# Side-chain replacements in a nanobody against TusD

The starting design was a nanobody (VHH) of 120 residues with no reliably predicted position on its target, the sulfurtransferase complex subunit TusD from Gammaproteobacteria. Every structure described here, and every gain, loss or lack of change in binding, is a computational estimate rather than a measurement.

Target sequence: MNYTLVVYGAPYSTQASHSALRLAEALPAQGHRVTTVFFYHDGVHNGSSLMQPPQDEPHLLARWRALHADQQCELLVCVAAAVKRGIHDASEATRHGHEAHALEAPFELTGVGQLLVASQHSDRTVTFAP

Starting nanobody: QVQLQESGGGLVQPGGSLRLSCAASGSIESLHLVGWYRQDPGKGRELVALIVRNGRLIYAGSVKGRFTISRDNAKNTVYLEMSSLKPEDTAVYYCNAHTFYSEDLDEPFWGQGTQVTVSS

Predicted structure:
């Protein structure tokens, strides 16, 4: 089956990101695939390339990047929720007059309507709240 | 703010064709999703077809191969070409749009609707 995952909870503040990663990493052994991870609300903080946990903690950013590389899934971040919370890519930073940005490939900013599109092409949609 | 106006509905015999139009007050190129839903009496609205900002087209399984969605950016209009119409296609057809910078998936823009009736 193809899965869309929706992550509402912030990394390192709730279990939402960790639980979503655990499911996504386990799905291939069950013959399933994550096609899209959509980061919404506080979950948009997962898209910050500036995250740097201590060495004895999981590197969630690295696990998301590995997930993208291994399963070729899209890592989509709600643009409205992200820019509201200070998470910009280069284009949005320029549009708002910011000299810095945190969101980099393979994460992509997109409209919230892309969640509807992803769900239409998935067999299941699973939400991870705070 | 986006305003949407549908036209082209009417009465048609089974097997017939219709073309629905949706004129937008703003540029349809700036919208994230634009398309069509339909509603039977006493039921919720169901997806018919969508155009994504990147050009991708989405169809409900019940209309695939019979309906074609397209847009004309110069006329700021989205079309639904309906062919091989069946009585079960009878519904009010609504134009629908989502903006790129909205945080709320549940607050799209809707047109007023246009009636399509397929009856002998």
């Amino acid at each position: 089956m193809n899965y869309t995952l929706v992550v509402y909870g912030a990394p390192y503040s709730t279990q939402a990101s960790h639980s979503a990663l655990r499911l996504a990493e386990a799905l291939p052994a069950q013959g399933h695939r994550v096609t899209t991870v959509f980061f919404y609300h506080d979950g948009v903080h997962n898209g910050s390339s500036l995250m740097q946990p201590p060495q004895d903690e999981p590197h969630l950013l690295a696990r998301w990047r590995a997930l993208h590389a291994d399963q070729q899934c899209e890592l989509l971040v709600c643009v409205a929720a992200a820019v509201k919370r200070g998470i910009h890519d280069a284009s949005e930073a320029t549009r708002h007059g910011h000299e810095a940005h945190a969101l980099e490939a393979p994460f992509e900013l997109t409209g919230v309507g892309q969640l509807l599109v992803a769900s239409q092409h998935s067999d299941r949609t699973v939400t991870f709240a705070p | 703010q986006v305003q949407l106006q549908e036209s082209g509905g009417g009465l048609v015999q089974p097997g017939g064709s219709l073309r629905l139009s949706c004129a937008a007050s703003g540029s349809i190129e700036s919208l994230h999703l634009v398309g069509w839903y339909r509603q039977d009496p006493g039921k919720g609205r169901e997806l018919v077809a969508l155009i994504v900002r990147n050009g991708r087209l989405i169809y409900a399984g019940s209309v695939k191969g019979r309906f074609t969605i397209s847009r004309d950016n110069a006329k700021n209009t989205v079309y639904l070409e309906m062919s091989s119409l069946k009585p079960e296609d009878t519904a009010v057809y609504y134009c629908n749009a989502h903006t790129f910078y909205s945080e709320d998936l549940d607050e799209p823009f809707w047109g007023q609707g246009t009636q399509v009736t397929v009856s002998s």

Numbering runs sequentially along each chain and follows no antibody scheme. Each mutant was compared with the parent, meaning the best design up to that point.

## S102D

Computed binding went down with S102D, in the nanobody's CDR3. The replacement exchanged a small hydroxyl side chain for a negatively charged one, but neither version settled on the target, so there were no contacts to explain the drop.

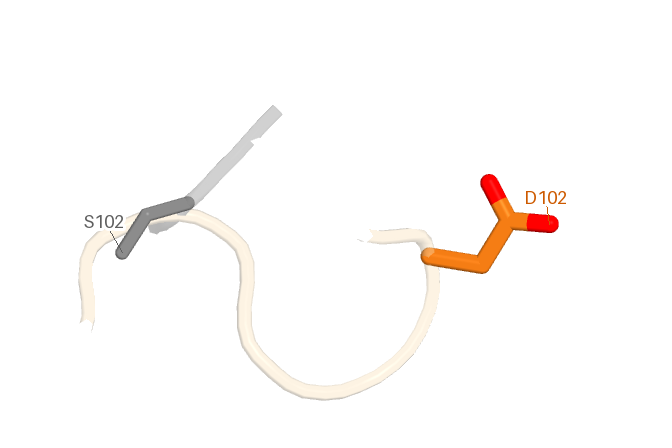
S102D, with the old binder laid onto the new pose, the old side chain gray and the new one orange; target residues, blue in these close-ups, are too distant to appear here. Only one of the repeated predictions is pictured each time, with dashes for its possible hydrogen bonds; only those that persist from model to model count as bonds in the text.

## Y101T + E103Y

This CDR3 pair was computed to be unfavorable. It removed an aromatic ring at 101 and put one in place of the acid at 103. The binding mode remained uncertain, and neither replacement could be blamed individually.

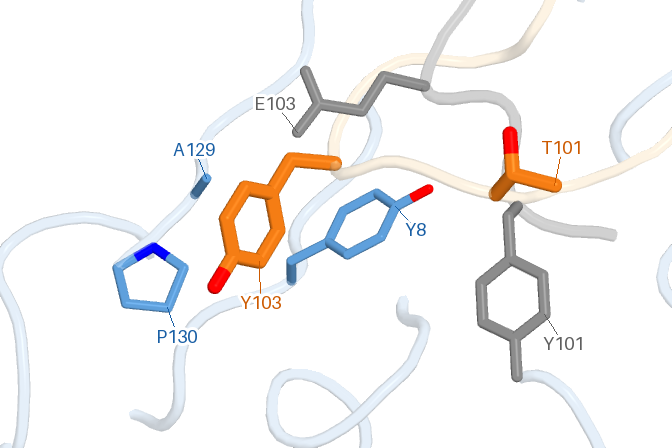
Y101T + E103Y, with the old binder laid onto the new pose, and target Tyr8, Ala129 and Pro130.

## D104T

D104T in CDR3 raised computed binding sharply and became the parent. The nanobody now had a well-defined position against a largely helical surface of TusD.

Thr104 itself only grazed target Tyr40 and Val112, so its own contacts hardly accounted for the gain. Possibly the aspartate's charge had been costly beside these uncharged residues, or threonine favored a better loop shape.

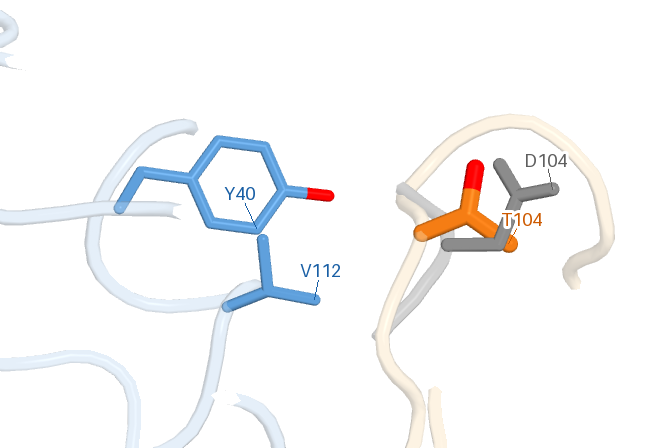
D104T with target Tyr40 and Val112.

## Y101E

With Y101E, computed binding fell steeply. In the parent, CDR3 Tyr101 lay against target Val79, Glu92 and Arg95 and hydrogen-bonded to both charged residues. The mutant could not be placed reliably. Glutamate might have paired with Arg95, but it lacked the ring and would probably have been repelled by Glu92.

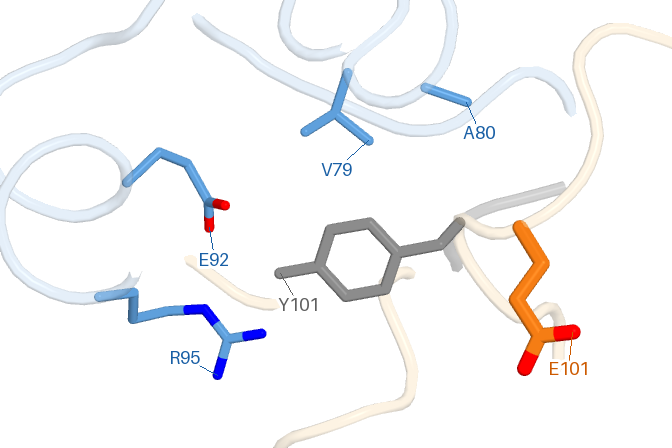
Y101E with target Val79, Ala80, Glu92 and Arg95.

## L50Y

The CDR2 replacement L50Y was computed to be unfavorable. Leu50 had only brushed target Leu116, whereas Tyr50 packed against Val117.

Elsewhere, nanobody Tyr37 and Asn54 gained hydrogen bonds to target Gln120 and Glu108, respectively, and nanobody Leu47 reached His121. However, nanobody His32 lost its hydrogen bond to Gln114, Leu33 left Leu116, and Phe100 left Gly111. The interface appeared to have shifted, giving up more than it gained.

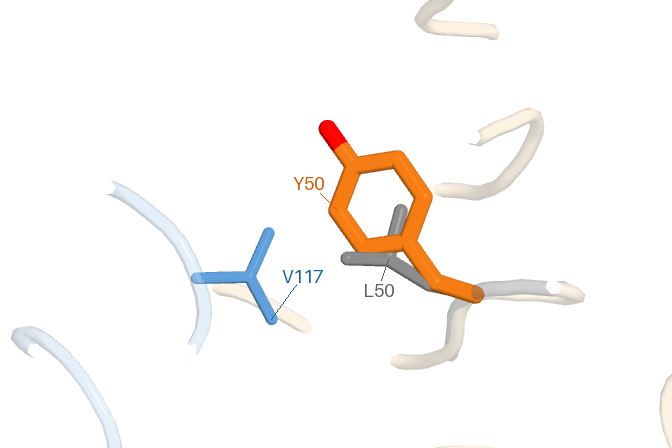
L50Y, with the old binder laid onto the new pose, and target Val117.

## H32L

H32L in CDR1 brought a large drop in computed binding. His32 had rested on target Gly111, Gly113 and Gln114, hydrogen-bonding to the Gly113 backbone and to Gln114. Leucine covered the same residues but could not form those bonds.

Packing was also lost between nanobody Leu33 and target Leu116, Phe100 and Gly111, and Leu105 and Leu115. Glycines leave the backbone exposed, so this spot probably needed a polar partner.

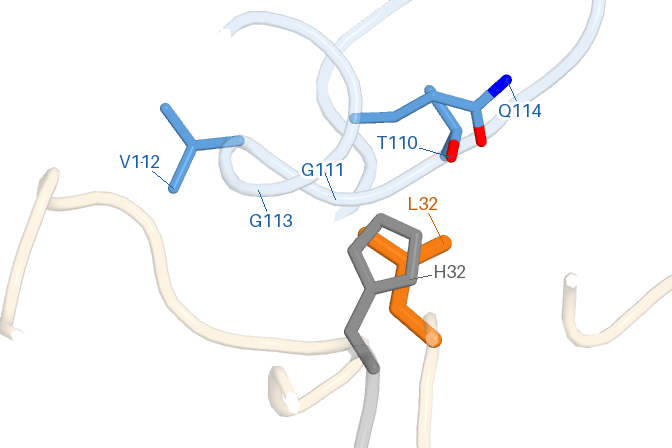
H32L with target Thr110, Gly111, Val112, Gly113 and Gln114.

## V52I

Computed binding went down markedly with V52I in CDR2. Val52 had lightly touched target Gln114 and Val117, while isoleucine skimmed only Gln114. Nanobody His32 traded its hydrogen bond to Gln114 for one to Thr110, and Leu33 lost contact with Leu116. The extra methylene may have disturbed the neighboring CDR1 without adding useful packing.

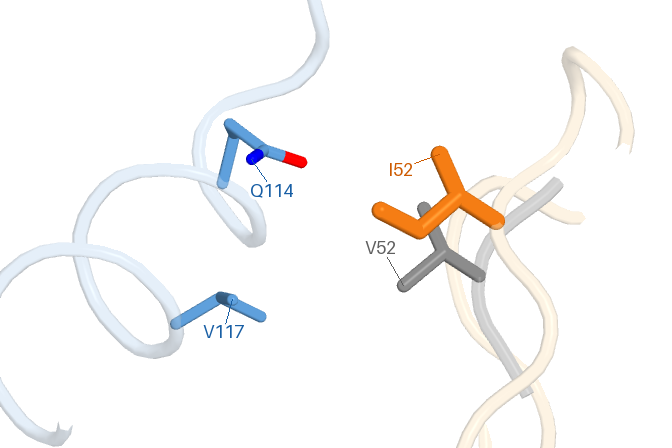
V52I with target Gln114 and Val117.

## H32T + S102M

Together, H32T and S102M were computed to be strongly unfavorable, and the complex lost its defined arrangement. Threonine may have been too short to reproduce the bonds from His32 to target Gly113 and Gln114. Methionine added bulk where CDR3 Ser102 had sat just within reach of target Cys78, Ala80 and Val112. Either could have been responsible.

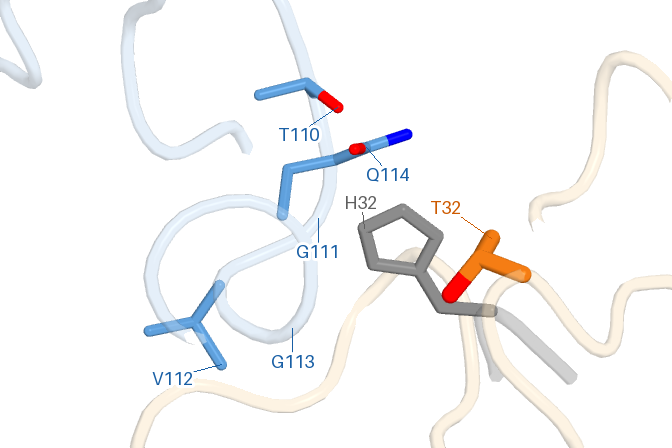
H32T with target Thr110, Gly111, Val112, Gly113 and Gln114.

## E103M + L105F

The CDR3 mutant E103M + L105F had far lower computed binding. Glu103 had formed a salt bridge with target Lys84, packed against Ala80 and hydrogen-bonded through its backbone to Tyr40. Leu105 had nestled against target Val112, Leu115 and Leu116.

No dependable binding mode remained. Methionine could not supply the charge, and phenylalanine may have fitted poorly, but their effects were not separated.

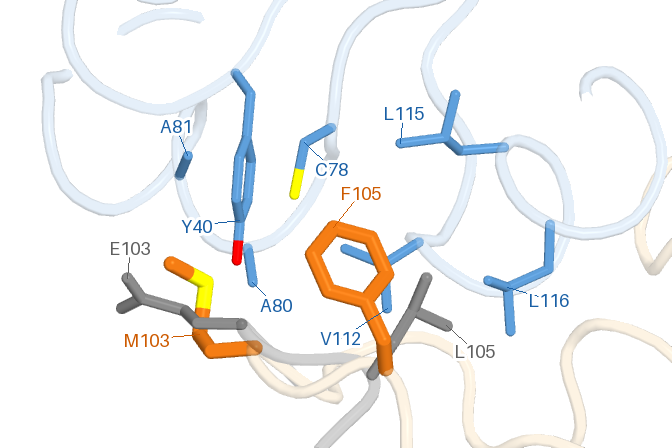
E103M + L105F with target Tyr40, Cys78, Ala80, Ala81, Val112, Leu115 and Leu116.

## F100Y + Y101L

Computed binding dropped heavily for F100Y + Y101L, which could not be positioned with certainty. CDR3 Phe100 had covered target Val79, Thr110 and Gly111, where an added hydroxyl might have been awkward to bury. Leucine at 101 could not maintain the tyrosine's hydrogen bonds to target Glu92 and Arg95. The pairing left open whether Tyr100 alone would have been tolerated.

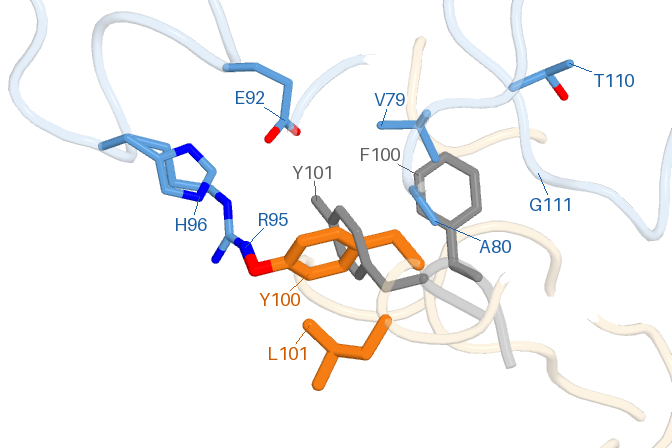
F100Y + Y101L with target Val79, Ala80, Glu92, Arg95, His96, Thr110 and Gly111.

## Y101T + L105Y

Combining Y101T with L105Y was computed to be very unfavorable and left the docking unresolved. Threonine retained a hydroxyl at 101, but probably without the reach to meet target Glu92 and Arg95. Meanwhile, Tyr105 offered a larger, partly polar side chain to the nonpolar target patch of Val112, Leu115 and Leu116. Both may have contributed.

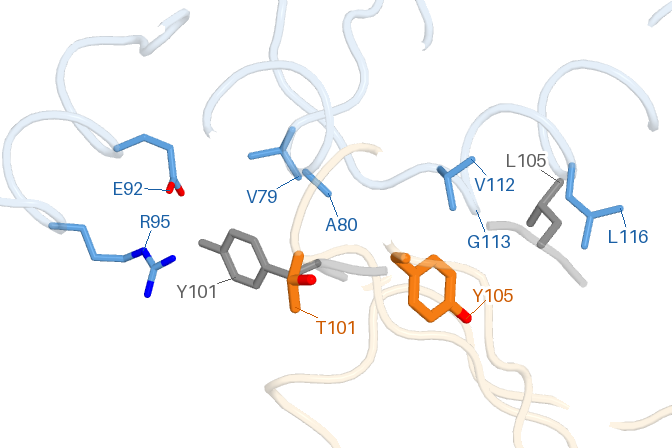
Y101T + L105Y, with the mutant laid onto the parent's pose, and target Val79, Ala80, Glu92, Arg95, Val112, Gly113 and Leu116.

## Y101H

Y101H on its own sent computed binding far down, with no clear placement on TusD. Histidine is aromatic and can hydrogen-bond, but it is shorter than tyrosine. Taken with the other replacements at 101, this suggested that the site needed both the broad ring against target Val79 and a distant hydroxyl for Glu92 and Arg95.

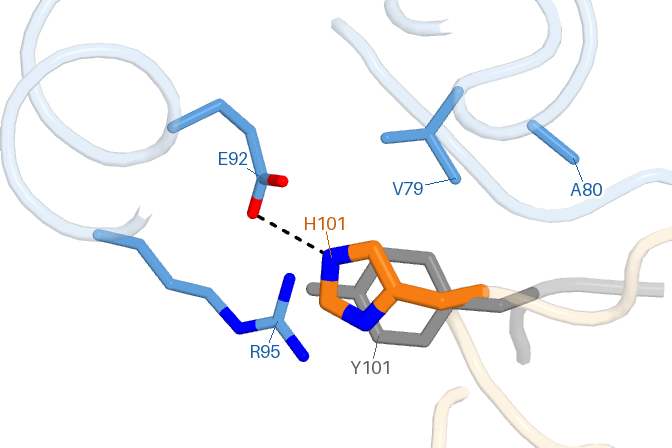
Y101H with target Val79, Ala80, Glu92 and Arg95.

## L105V

Shortening the side chain with L105V was computed to be highly unfavorable. The parent's packing against target Val112, Leu115 and Leu116 gave way to an uncertain binding mode. Valine is still hydrophobic, so leucine's length and branching pattern apparently mattered too.

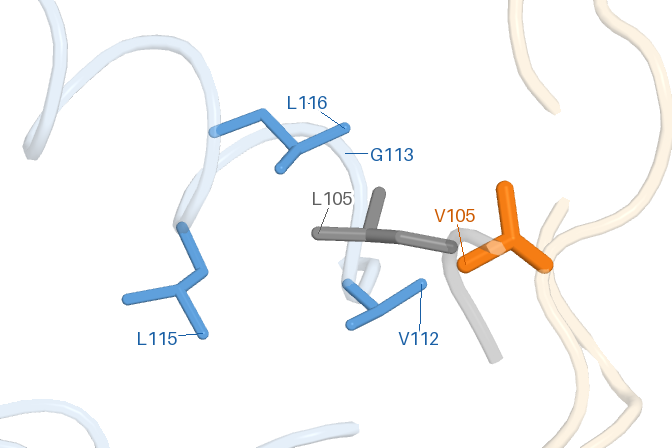
L105V with target Val112, Gly113, Leu115 and Leu116.

## L105D

A large loss of computed binding followed L105D, and the nanobody no longer held a definite position. Aspartate branches much as leucine does, but burying its charge against target Val112, Leu115 and Leu116 would be costly. This position seemed to require both the shape and the nonpolar character of leucine.

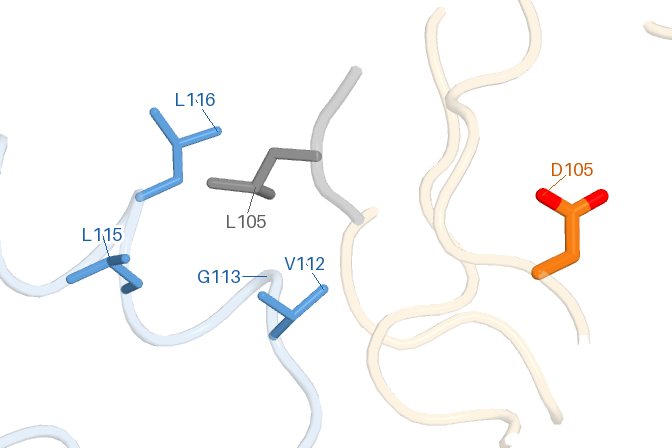
L105D, with the mutant laid onto the parent's pose, and target Val112, Gly113, Leu115 and Leu116.

## L50W

Computed binding went up with L50W, which joined D104T in the parent. Where leucine had made only glancing contact with target Leu116, tryptophan packed against both Leu116 and Val117. Nanobody His98 in CDR3 also came to rest on Leu116.

Tyrosine had been unfavorable here, so an aromatic ring alone was not enough. The broader indole probably covered this hydrophobic helix surface without displacing the surrounding contacts.

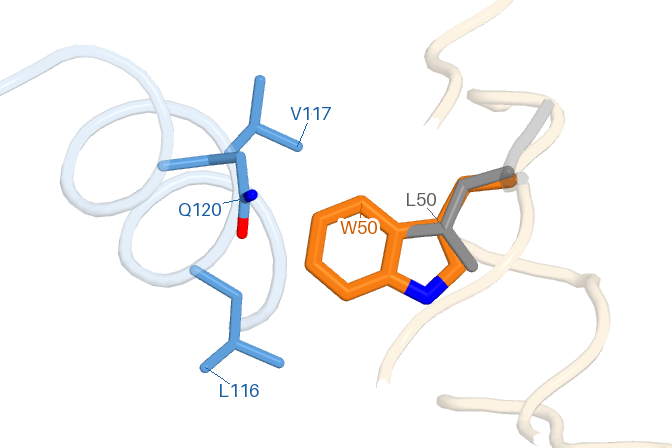
L50W with target Leu116, Val117 and Gln120.

## E103Q + L105F

The pair E103Q + L105F lowered computed binding substantially. Gln103 kept the backbone hydrogen bond to target Tyr40, but lost the packing on Ala80 and the salt bridges that Glu103 made with Lys84 and Arg85 in this parent. Phe105 touched target Val112 and Leu115, whereas leucine had touched Val112 and Leu116.

The lost charge was a plausible cause, though both this mutant and E103M + L105F carried phenylalanine, so the role of Glu103 was not isolated.

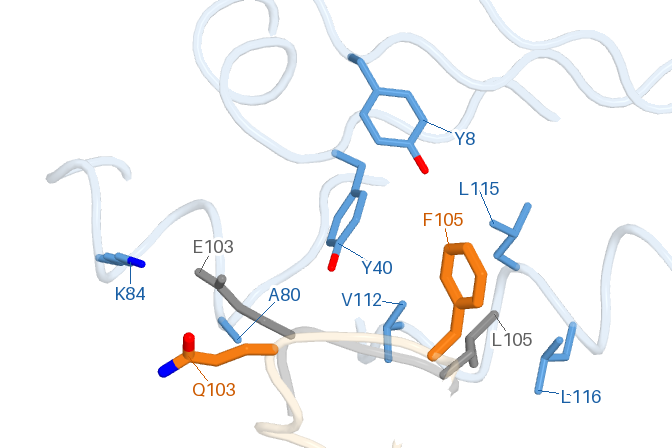
E103Q + L105F with target Tyr8, Tyr40, Ala80, Lys84, Val112, Leu115 and Leu116.

## H32E + T99D

H32E + T99D was computed to be favorable, and both replacements were carried forward. Like histidine, Glu32 lay against target Gly111, Gly113 and Gln114 and hydrogen-bonded to Gln114, but its backbone partner was now Gly111 instead of Gly113. A carboxylate is well suited to accepting bonds from exposed backbone amides near the start of a helix.

Neither threonine nor aspartate at CDR3 position 99 made lasting contact with the target. An indirect effect on the loop was still possible, so the gain could not be assigned to Glu32 alone.

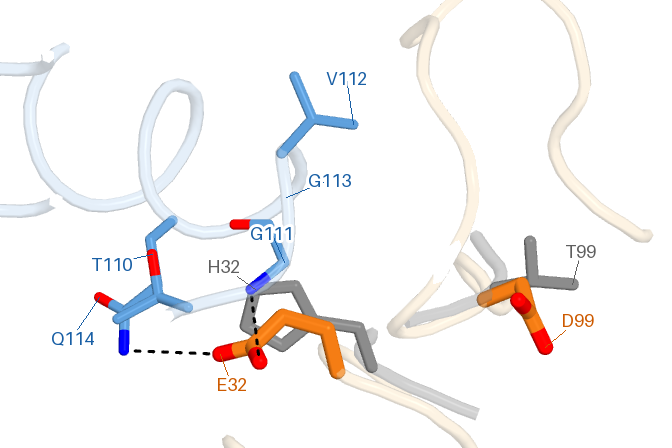
H32E + T99D with target Thr110, Gly111, Val112, Gly113 and Gln114.

## R56H

With R56H in CDR2, computed binding went down considerably. Arg56 had hydrogen-bonded to target His121, while His56 made no persistent contact with TusD. The shorter side chain probably could not span the gap.

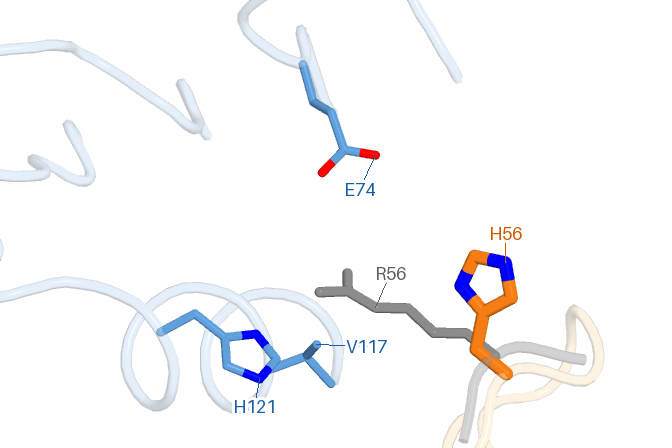
R56H with target Glu74, Val117 and His121.

## The best design and what TusD asks of a binder

The best design carried H32E + L50W + T99D + D104T. Its computed binding was far above that of the start, and its interface was predicted with confidence.

Final nanobody: QVQLQESGGGLVQPGGSLRLSCAASGSIESLELVGWYRQDPGKGRELVAWIVRNGRLIYAGSVKGRFTISRDNAKNTVYLEMSSLKPEDTAVYYCNAHDFYSETLDEPFWGQGTQVTVSS

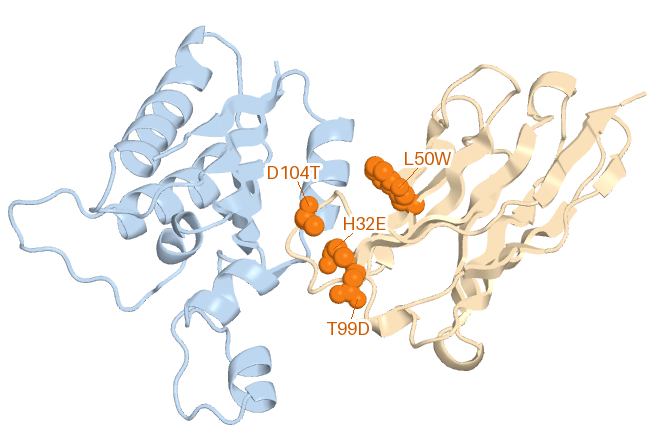
The whole final complex, with the target pale blue, the binder pale orange and side chains that differ from the start as orange spheres.

The predictions favored well-fitted nonpolar packing on the target helix bearing Val112, Leu116 and Val117, supplied by nanobody Leu33, Trp50 and Leu105 and supported by His98. Farther along, nanobody Leu47 met Gln120 and Ile58 met Val117 and His121, while the long side chain of Arg56 hydrogen-bonded to His121.

Near the start of that helix, they favored a polar residue at nanobody position 32 able to bond with both the target backbone and Gln114: histidine, or glutamate together with Asp99. In CDR3, the preferred design kept Phe100 over target Val79, Thr110 and Gly111, Tyr101 reaching Glu92 and Arg95, and an acid at 103 beside Lys84. Neutral threonine was strongly preferred to aspartate at 104.

The predictions argued against leucine at 32, tyrosine at 50, isoleucine at 52 and histidine at 56. They also disfavored every replacement tried, alone or in a pair, for Tyr101 and Leu105, even those that looked conservative.